# Minibinder substitutions against a Trichuris zinc binding protein

The target was the CXXC motif containing zinc binding protein from Trichuris.

Target sequence: MPKFALELKFTCENLRELSPSYPCFRWLLKLKCTGCGEMTDKWQYIIEEEKFEIPSSRGQANFLCKCKLCGEQSSVDIIKNSTRSYKTDLTQMWQRMVVFDCRGMEPIDYNPDGGWTVVSSKSNATYEYISLDENEWLEYDEEGRVQLSIGSVEHRFVRV

Starting binder: MDLIDELERAIRNAAGPVLSRYANLIRRFIDELRRRERRGSENYVREVLAVLRRFLRELFRRLPDPRIRRAIFRLLRRFLRRVIAQQ

Predicted structure:
Amino acid sequence: MPKFALELKFTCENLRELSPSYPCFRWLLKLKCTGCGEMTDKWQYIIEEEKFEIPSSRGQANFLCKCKLCGEQSSVDIIKNSTRSYKTDLTQMWQRMVVFDCRGMEPIDYNPDGGWTVVSSKSNATYEYISLDENEWLEYDEEGRVQLSIGSVEHRFVRV
Amino acid sequence: MDLIDELERAIRNAAGPVLSRYANLIRRFIDELRRRERRGSENYVREVLAVLRRFLRELFRRLPDPRIRRAIFRLLRRFLRRVIAQQ
């Protein structure tokens, strides 16, 4: 059963929290069929709170699709309790954010999109559902009189 | 030294080979920063941030090279930090 960890590397300034905003945080993936190599053209949204019954099975998954080319039934499931906040005191380090159980397809690309929560390290200022779709974010924490930033986002998939 | 003049020079240097393609965008951005500076608003930092965000969106939509994008973002981040420090 192939499992893939999504690891992220953020460059953070003046943050004490960087985490998915719940409920319904969206993990955006591009997927490749393991049978024929056909890739999804569009971002596929994987949401931990969404459950779909797997055809001909008792199991559920967070995402189902069928390869347009070869017809292979595929699923992606988020491993329970595998989601993490990014440790902002370890800026610029690869950190595991979530683990996917992928069947029939494997992840080949990731988009940080939006829906992230950040908290200032210099005040109680909190910013929910921020956008990282340009892989950067800049803000002014007026209470703390500091700028907040996310300066880059890098990703990788690691087979586990 | 004038922070806006320093920023303009740095952005033009970072743009390098693509400078002529984006010169009007950069000029409008710098002009807008100077207009906000002349206003002297108590909300100057917020106004600067809004101008920076608009510039980032407009430039990054058009700029394919991630190294140049990253370099410009670092310049804007440094500029905002220095604007905040002057307040």

All structures were predicted, and all effects on binding were computed from those models rather than measured.

## Helices 3 and 4 along the target's strands

Trial 1 combined L56Y and R77Y. The binder's Leu56 grazed target Glu136, while its Arg77 made a backbone hydrogen bond to Gln147 and lay against Ser149. The calculation strongly disfavored the pair. No reliable complex emerged, and although the bulky rings may have fitted poorly, neither could be singled out.

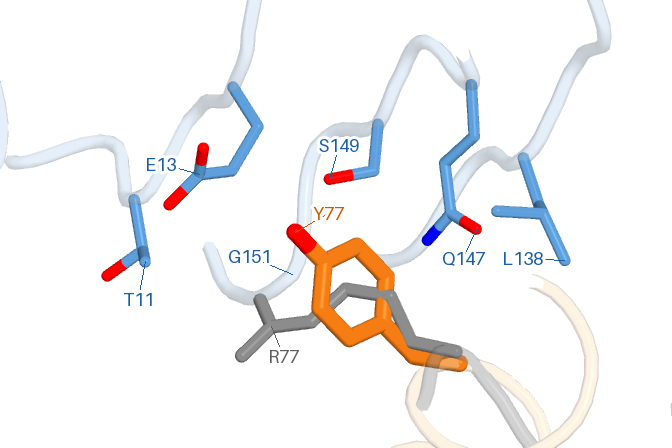
R77Y is shown near Glu13, Gln147 and Ser149, with the old side chain gray, the new one orange and target residues blue. These views use one predicted model apiece and draw its polar contacts as dashes; the text counts only contacts that most of the models share.

Trial 2 paired R53E with R77Q. Binder Arg53 formed a salt bridge with target Glu139 and a hydrogen bond to the backbone of Leu138, and Arg77 met Gln147 and Ser149. Predicted affinity decreased sharply, and the binder's placement became uncertain. A glutamate facing Glu139 would be expected to repel it, but the loss of Arg77 could also have contributed.

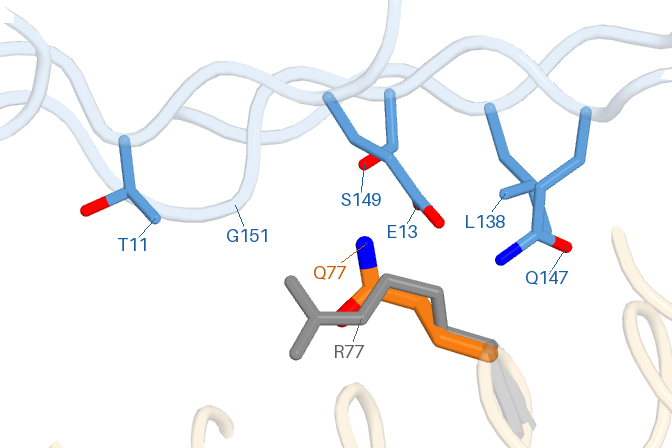
R77Q is overlaid on the parent pose near target Glu13, Gln147 and Ser149.

Trial 3 introduced L49T and L56G. Binder Leu49 rested on target Leu138 and Glu139, whereas Leu56 only brushed Glu136. Predicted affinity was essentially unchanged, and the starting design remained the parent sequence. Thr49 touched Glu139 and Tyr140, and Gly56 had no lasting contact. Binder Arg46 left Tyr140 and exchanged its salt bridge with Glu139 for one with Glu142, while binder Leu52 and Phe73 reached Leu138. These gains may have offset the losses.

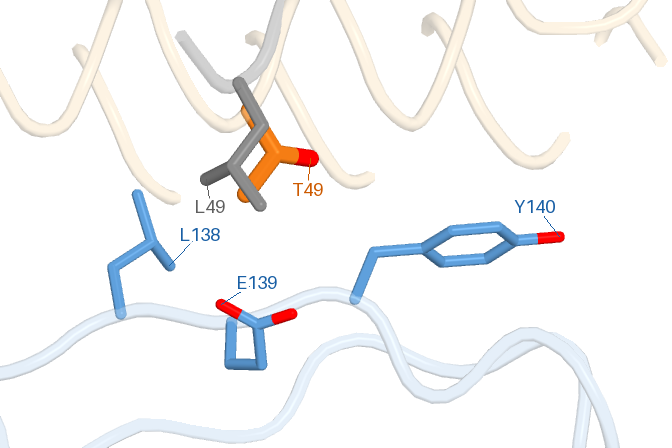
L49T is shown beside target Leu138, Glu139 and Tyr140.

Trial 4 made R77L alone, replacing the binder arginine that contacted Gln147 and Ser149. It was heavily disfavored by the calculation. With no dependable pose to inspect, the likely explanation was that a short hydrocarbon side chain could not supply arginine's reach, charge or hydrogen bonding near the acidic Glu13 of the target.

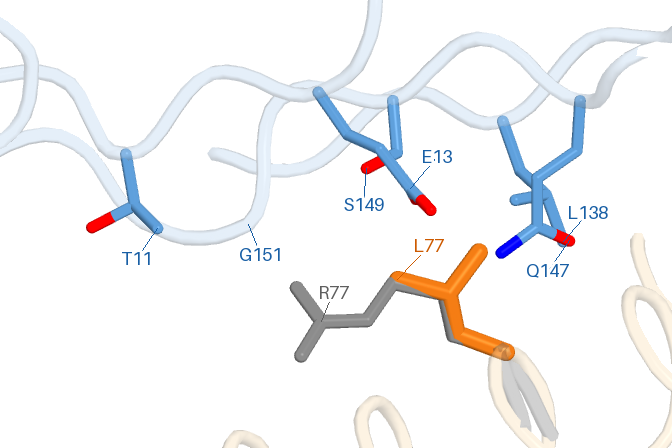
R77L is overlaid on the parent pose near target Glu13, Gln147 and Ser149.

In trial 5, F73L replaced a binder ring that lay over target Glu136 and Gly151. Predicted affinity decreased. Leu73 kept both partners. Elsewhere, binder Leu49 reached Tyr140 and Arg69 paired with Glu134, but Arg46 lost its packing against Tyr140 and Arg81 its backbone hydrogen bond to Gln147. Glycine leaves a strand's backbone exposed, and a flat ring probably covered it better than a branched side chain did.

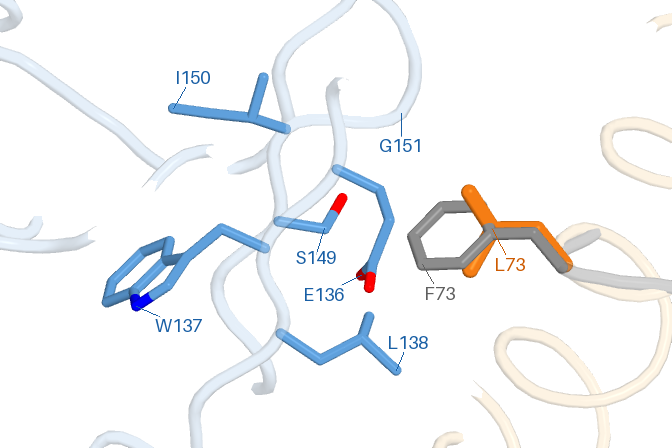
F73L is shown with target Glu136, Leu138, Ser149 and Gly151.

## Helix 3 at the Leu138–Glu139 strand

Trial 6 tested R53L, at the binder arginine that engaged both Glu139 and the Leu138 backbone. The result was a large decrease in predicted affinity, with no convincing complex. Leucine suits a helix, but its side chain can form neither a salt bridge nor a hydrogen bond, so it probably left both target groups without their partner.

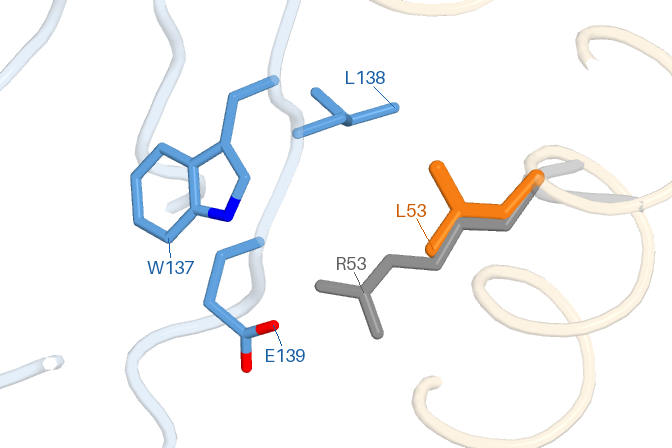
R53L is overlaid on the parent pose beside target Trp137, Leu138 and Glu139.

Trial 7 made R53Y at the same link to Leu138 and Glu139. The calculation strongly disfavored it and could not place the binder reliably. Tyrosine can donate a hydrogen bond, but it is rigid and uncharged. Together with the leucine result, this suggested a need for a flexible, positively charged donor.

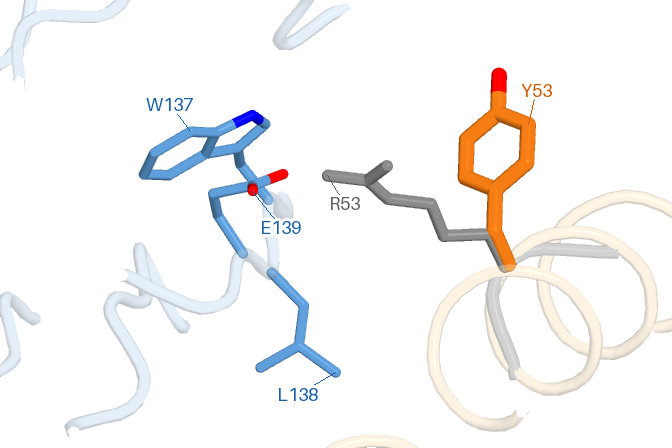
R53Y is overlaid on the parent pose beside target Trp137, Leu138 and Glu139.

## Helix 4 and the outlying positions

Trial 8 combined F73I and R77V. Binder Phe73 covered Glu136 and Gly151, and Arg77 contacted Gln147 and Ser149. Predicted affinity decreased steeply, leaving no trustworthy pose. Both positions had already proved sensitive individually, and the new residues were β-branched, which tends to weaken a helix. Their separate effects could not be resolved.

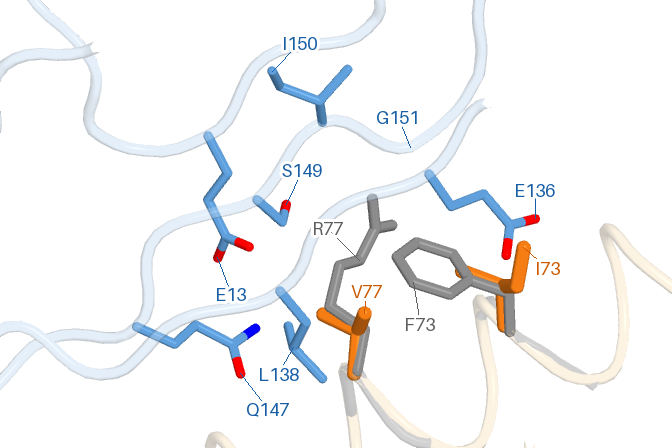
F73I and R77V are overlaid on the parent pose near target Glu136, Gln147, Ser149 and Gly151.

Trial 9 made R70Q, where the binder's arginine only skimmed target Glu136 and Ser152. The calculation favored it, and this variant became the parent sequence. Gln70 had no persistent contact with the target, so the contacts did not explain the gain. Removing a charge from an arginine-rich helix may have eased internal repulsion.

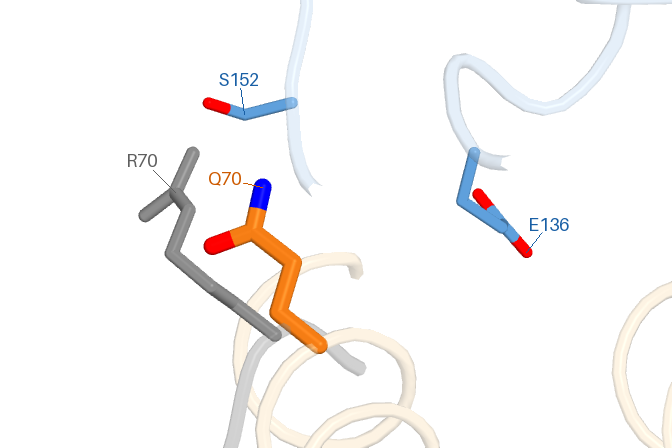
R70Q is shown near target Glu136 and Ser152.

Trial 10 paired I11V in helix 1 with R78N in helix 4. Neither original binder residue had a stable contact with the target. Predicted affinity increased, and both substitutions joined R70Q in the parent sequence. Val11 and Asn78 also stayed clear of the target, so any benefit was presumably indirect and could not be assigned to either one.

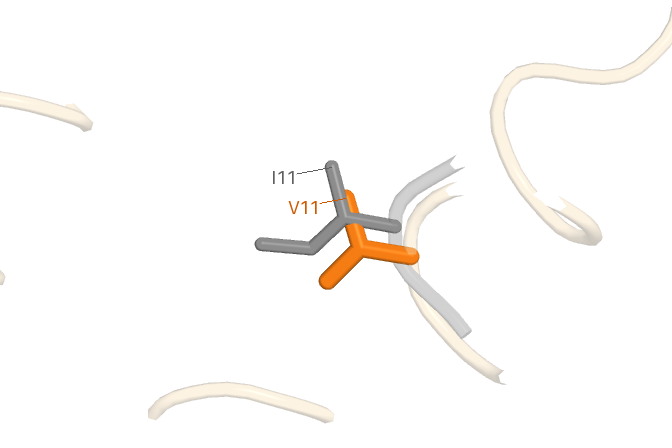
I11V is shown with no target residue close enough to draw.

## The binder face over Leu138, Tyr140 and Gln147

Trial 11 applied R77L to the new parent sequence, in which binder Arg77 lay against Leu138 and kept its backbone hydrogen bond to Gln147. The substitution was strongly disfavored by the calculation, and no well-defined complex formed. Even beside the nonpolar Leu138, a purely hydrophobic side chain apparently could not replace arginine.

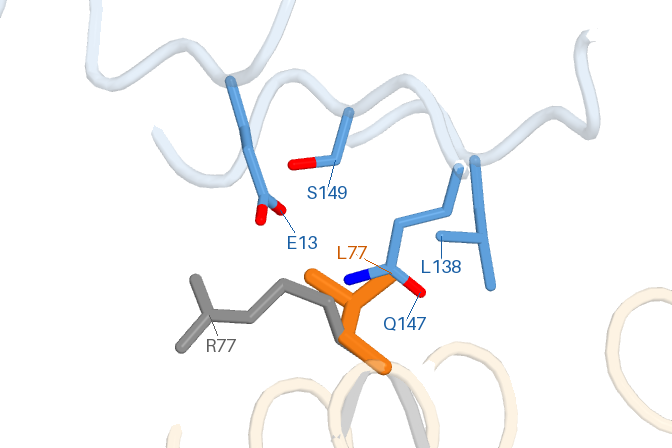
R77L is overlaid on the parent pose near target Glu13, Leu138 and Gln147.

Trial 12 brought together L49W and R69Y. Binder Leu49 sat against Leu138, Glu139 and Tyr140, and Arg69 formed a salt bridge with Glu134 in a target loop. A large decrease in predicted affinity followed, without a credible pose. Tryptophan may have crowded a site that had accommodated leucine and threonine, but tyrosine also removed a charge pair, so the cause remained open.

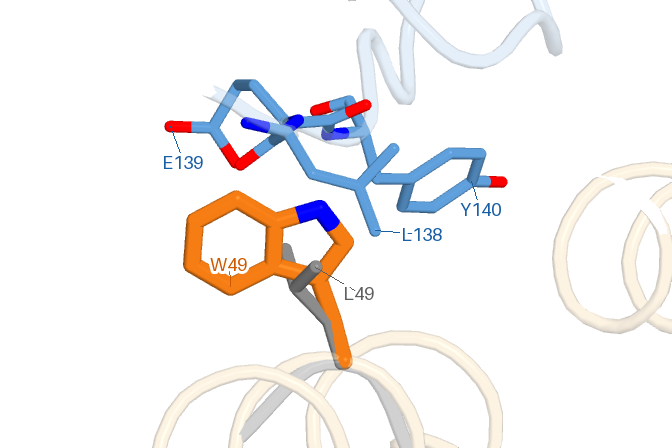
L49W is overlaid on the parent pose beside target Leu138, Glu139 and Tyr140.

Trial 13 introduced R81M and I84D. Binder Arg81 made a backbone hydrogen bond to Gln147, and Ile84 nestled against Tyr140, Val146 and Gln147. The calculation heavily disfavored this variant, and its docking was uncertain. Burying aspartate's charge against a largely nonpolar patch was a plausible cause, although the substitutions were not tested separately.

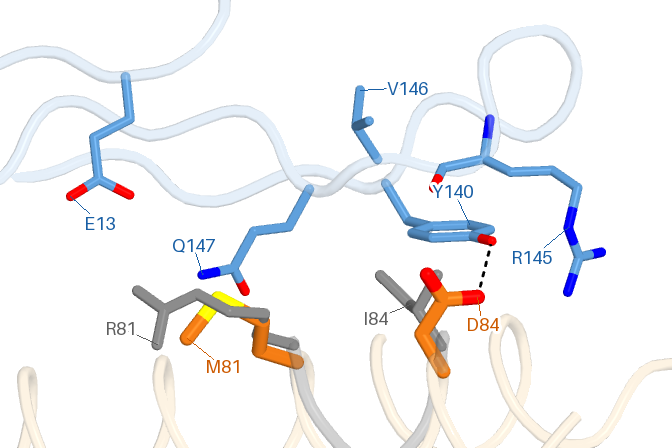
I84D and R81M are shown near target Tyr140, Val146 and Gln147.

Trial 14 made R81T alone, replacing the binder residue with the backbone hydrogen bond to Gln147. Predicted affinity increased, and the substitution was carried into the parent sequence. Thr81 only grazed Gln147, but binder Arg77 traded its own backbone hydrogen bond to Gln147 for a salt bridge with Glu13. Binder Leu52 also reached Leu138, and Phe73 reached Ser149. Arg81 had paired with Glu13 in the starting design, so removing it may have cleared the way for Arg77.

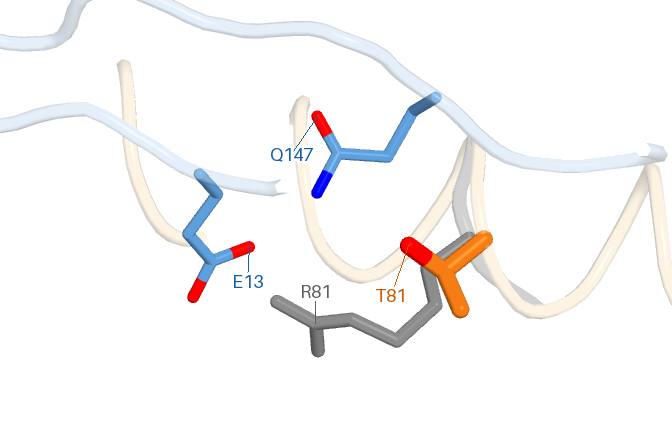
R81T is shown near target Glu13 and Gln147.

Trial 15 tested R77L in this background, where binder Arg77 paired with Glu13 and leaned on Leu138 and Gln147. Predicted affinity decreased greatly, and no reliable binding mode remained. Leucine could not have kept the salt bridge. Every replacement tried here was uncharged and appeared only in strongly disfavored variants, which suggested that the positive charge mattered, perhaps along with arginine's length.

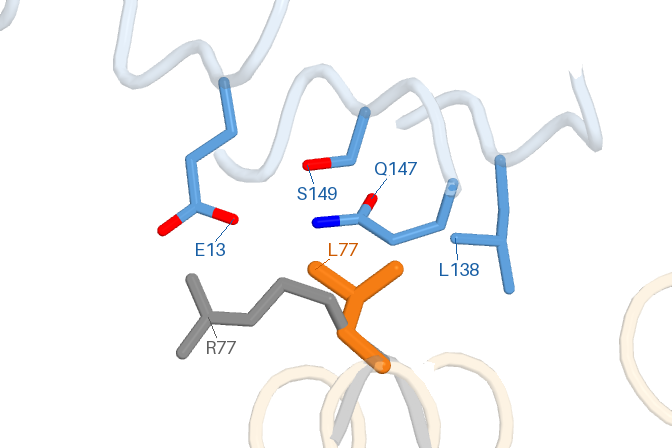
R77L is overlaid on the updated parent pose near target Glu13, Leu138 and Gln147.

In trial 16, L80N replaced a binder leucine seated against target Leu138 and Gln147. The calculation strongly disfavored it and gave no dependable complex. Asparagine is shorter, polar and a poor helix former, so it probably weakened both the hydrophobic packing on Leu138 and the helix that presented it.

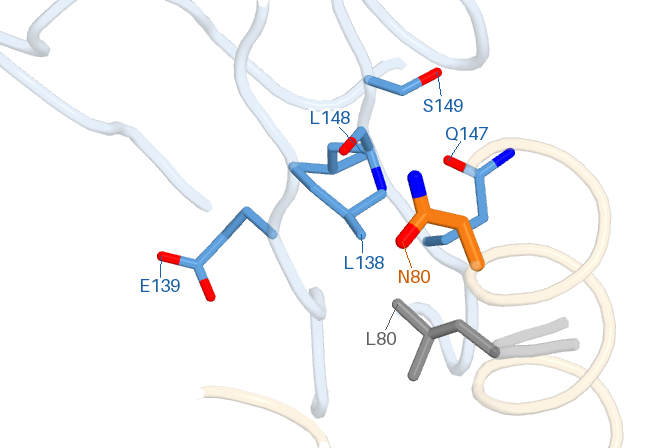
L80N is overlaid on the parent pose near target Leu138, Gln147 and Ser149.

## Helix 2

Trial 17 made R36A, at a binder position with no sustained target contact. Predicted affinity decreased, and the parent sequence was kept. Ala36 made no lasting contact either, so the interface offered no explanation. The arginine may have supported the binder's own fold.

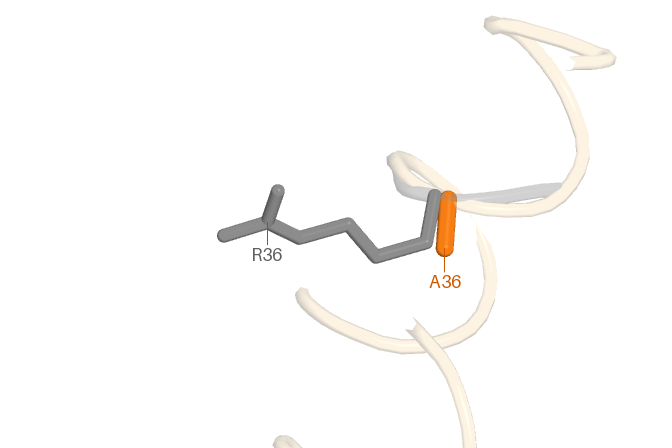
R36A is shown with no target residue close enough to draw.

## The design and its interface

The best design carried I11V, R70Q, R78N and R81T. The calculation favored it over the starting binder by a wide margin and modelled its interface with confidence.

Final binder: MDLIDELERAVRNAAGPVLSRYANLIRRFIDELRRRERRGSENYVREVLAVLRRFLRELFRRLPDPRIRQAIFRLLRNFLTRVIAQQ

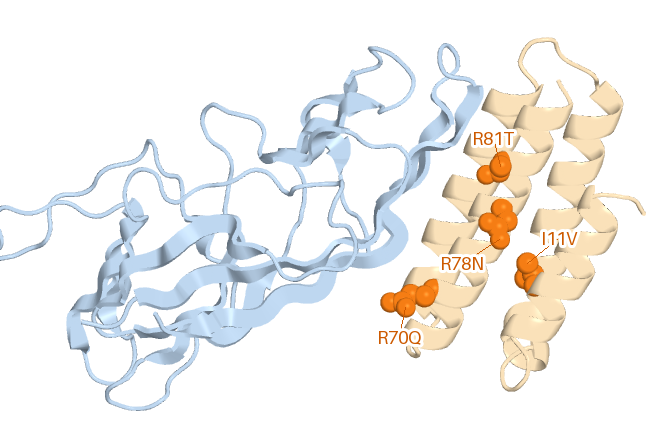
The final complex is shown with the target pale blue, the binder pale orange and the substituted side chains as orange spheres.

The predictions favored two helices laid across the target's strands, with arginines facing its glutamates. Binder Arg53 linked Glu139 with the Leu138 backbone, and Arg77 paired with Glu13. Neither tolerated the replacements tried. Arg46 also engaged Glu139 and Tyr140, but was never substituted.

The packing positions called for nonpolar side chains. The calculation preferred binder Phe73 to leucine over Glu136 and Gly151, and Leu80 to asparagine against Leu138. Binder Leu49 and Leu52 also covered Leu138, Val45 and Ile84 met Tyr140, and Phe60 touched Glu136. Of these, position 49 accepted threonine alongside L56G.

At the margins, the predictions favored glutamine at 70 and threonine at 81 over arginine, though R36A showed that removing an outlying arginine could also lower predicted affinity. They argued chiefly against losing Arg53 or Arg77, giving up the ring at 73, or making position 80 polar. On evidence from paired substitutions only, an acid at 84 and a bulky ring at 49 also looked best avoided.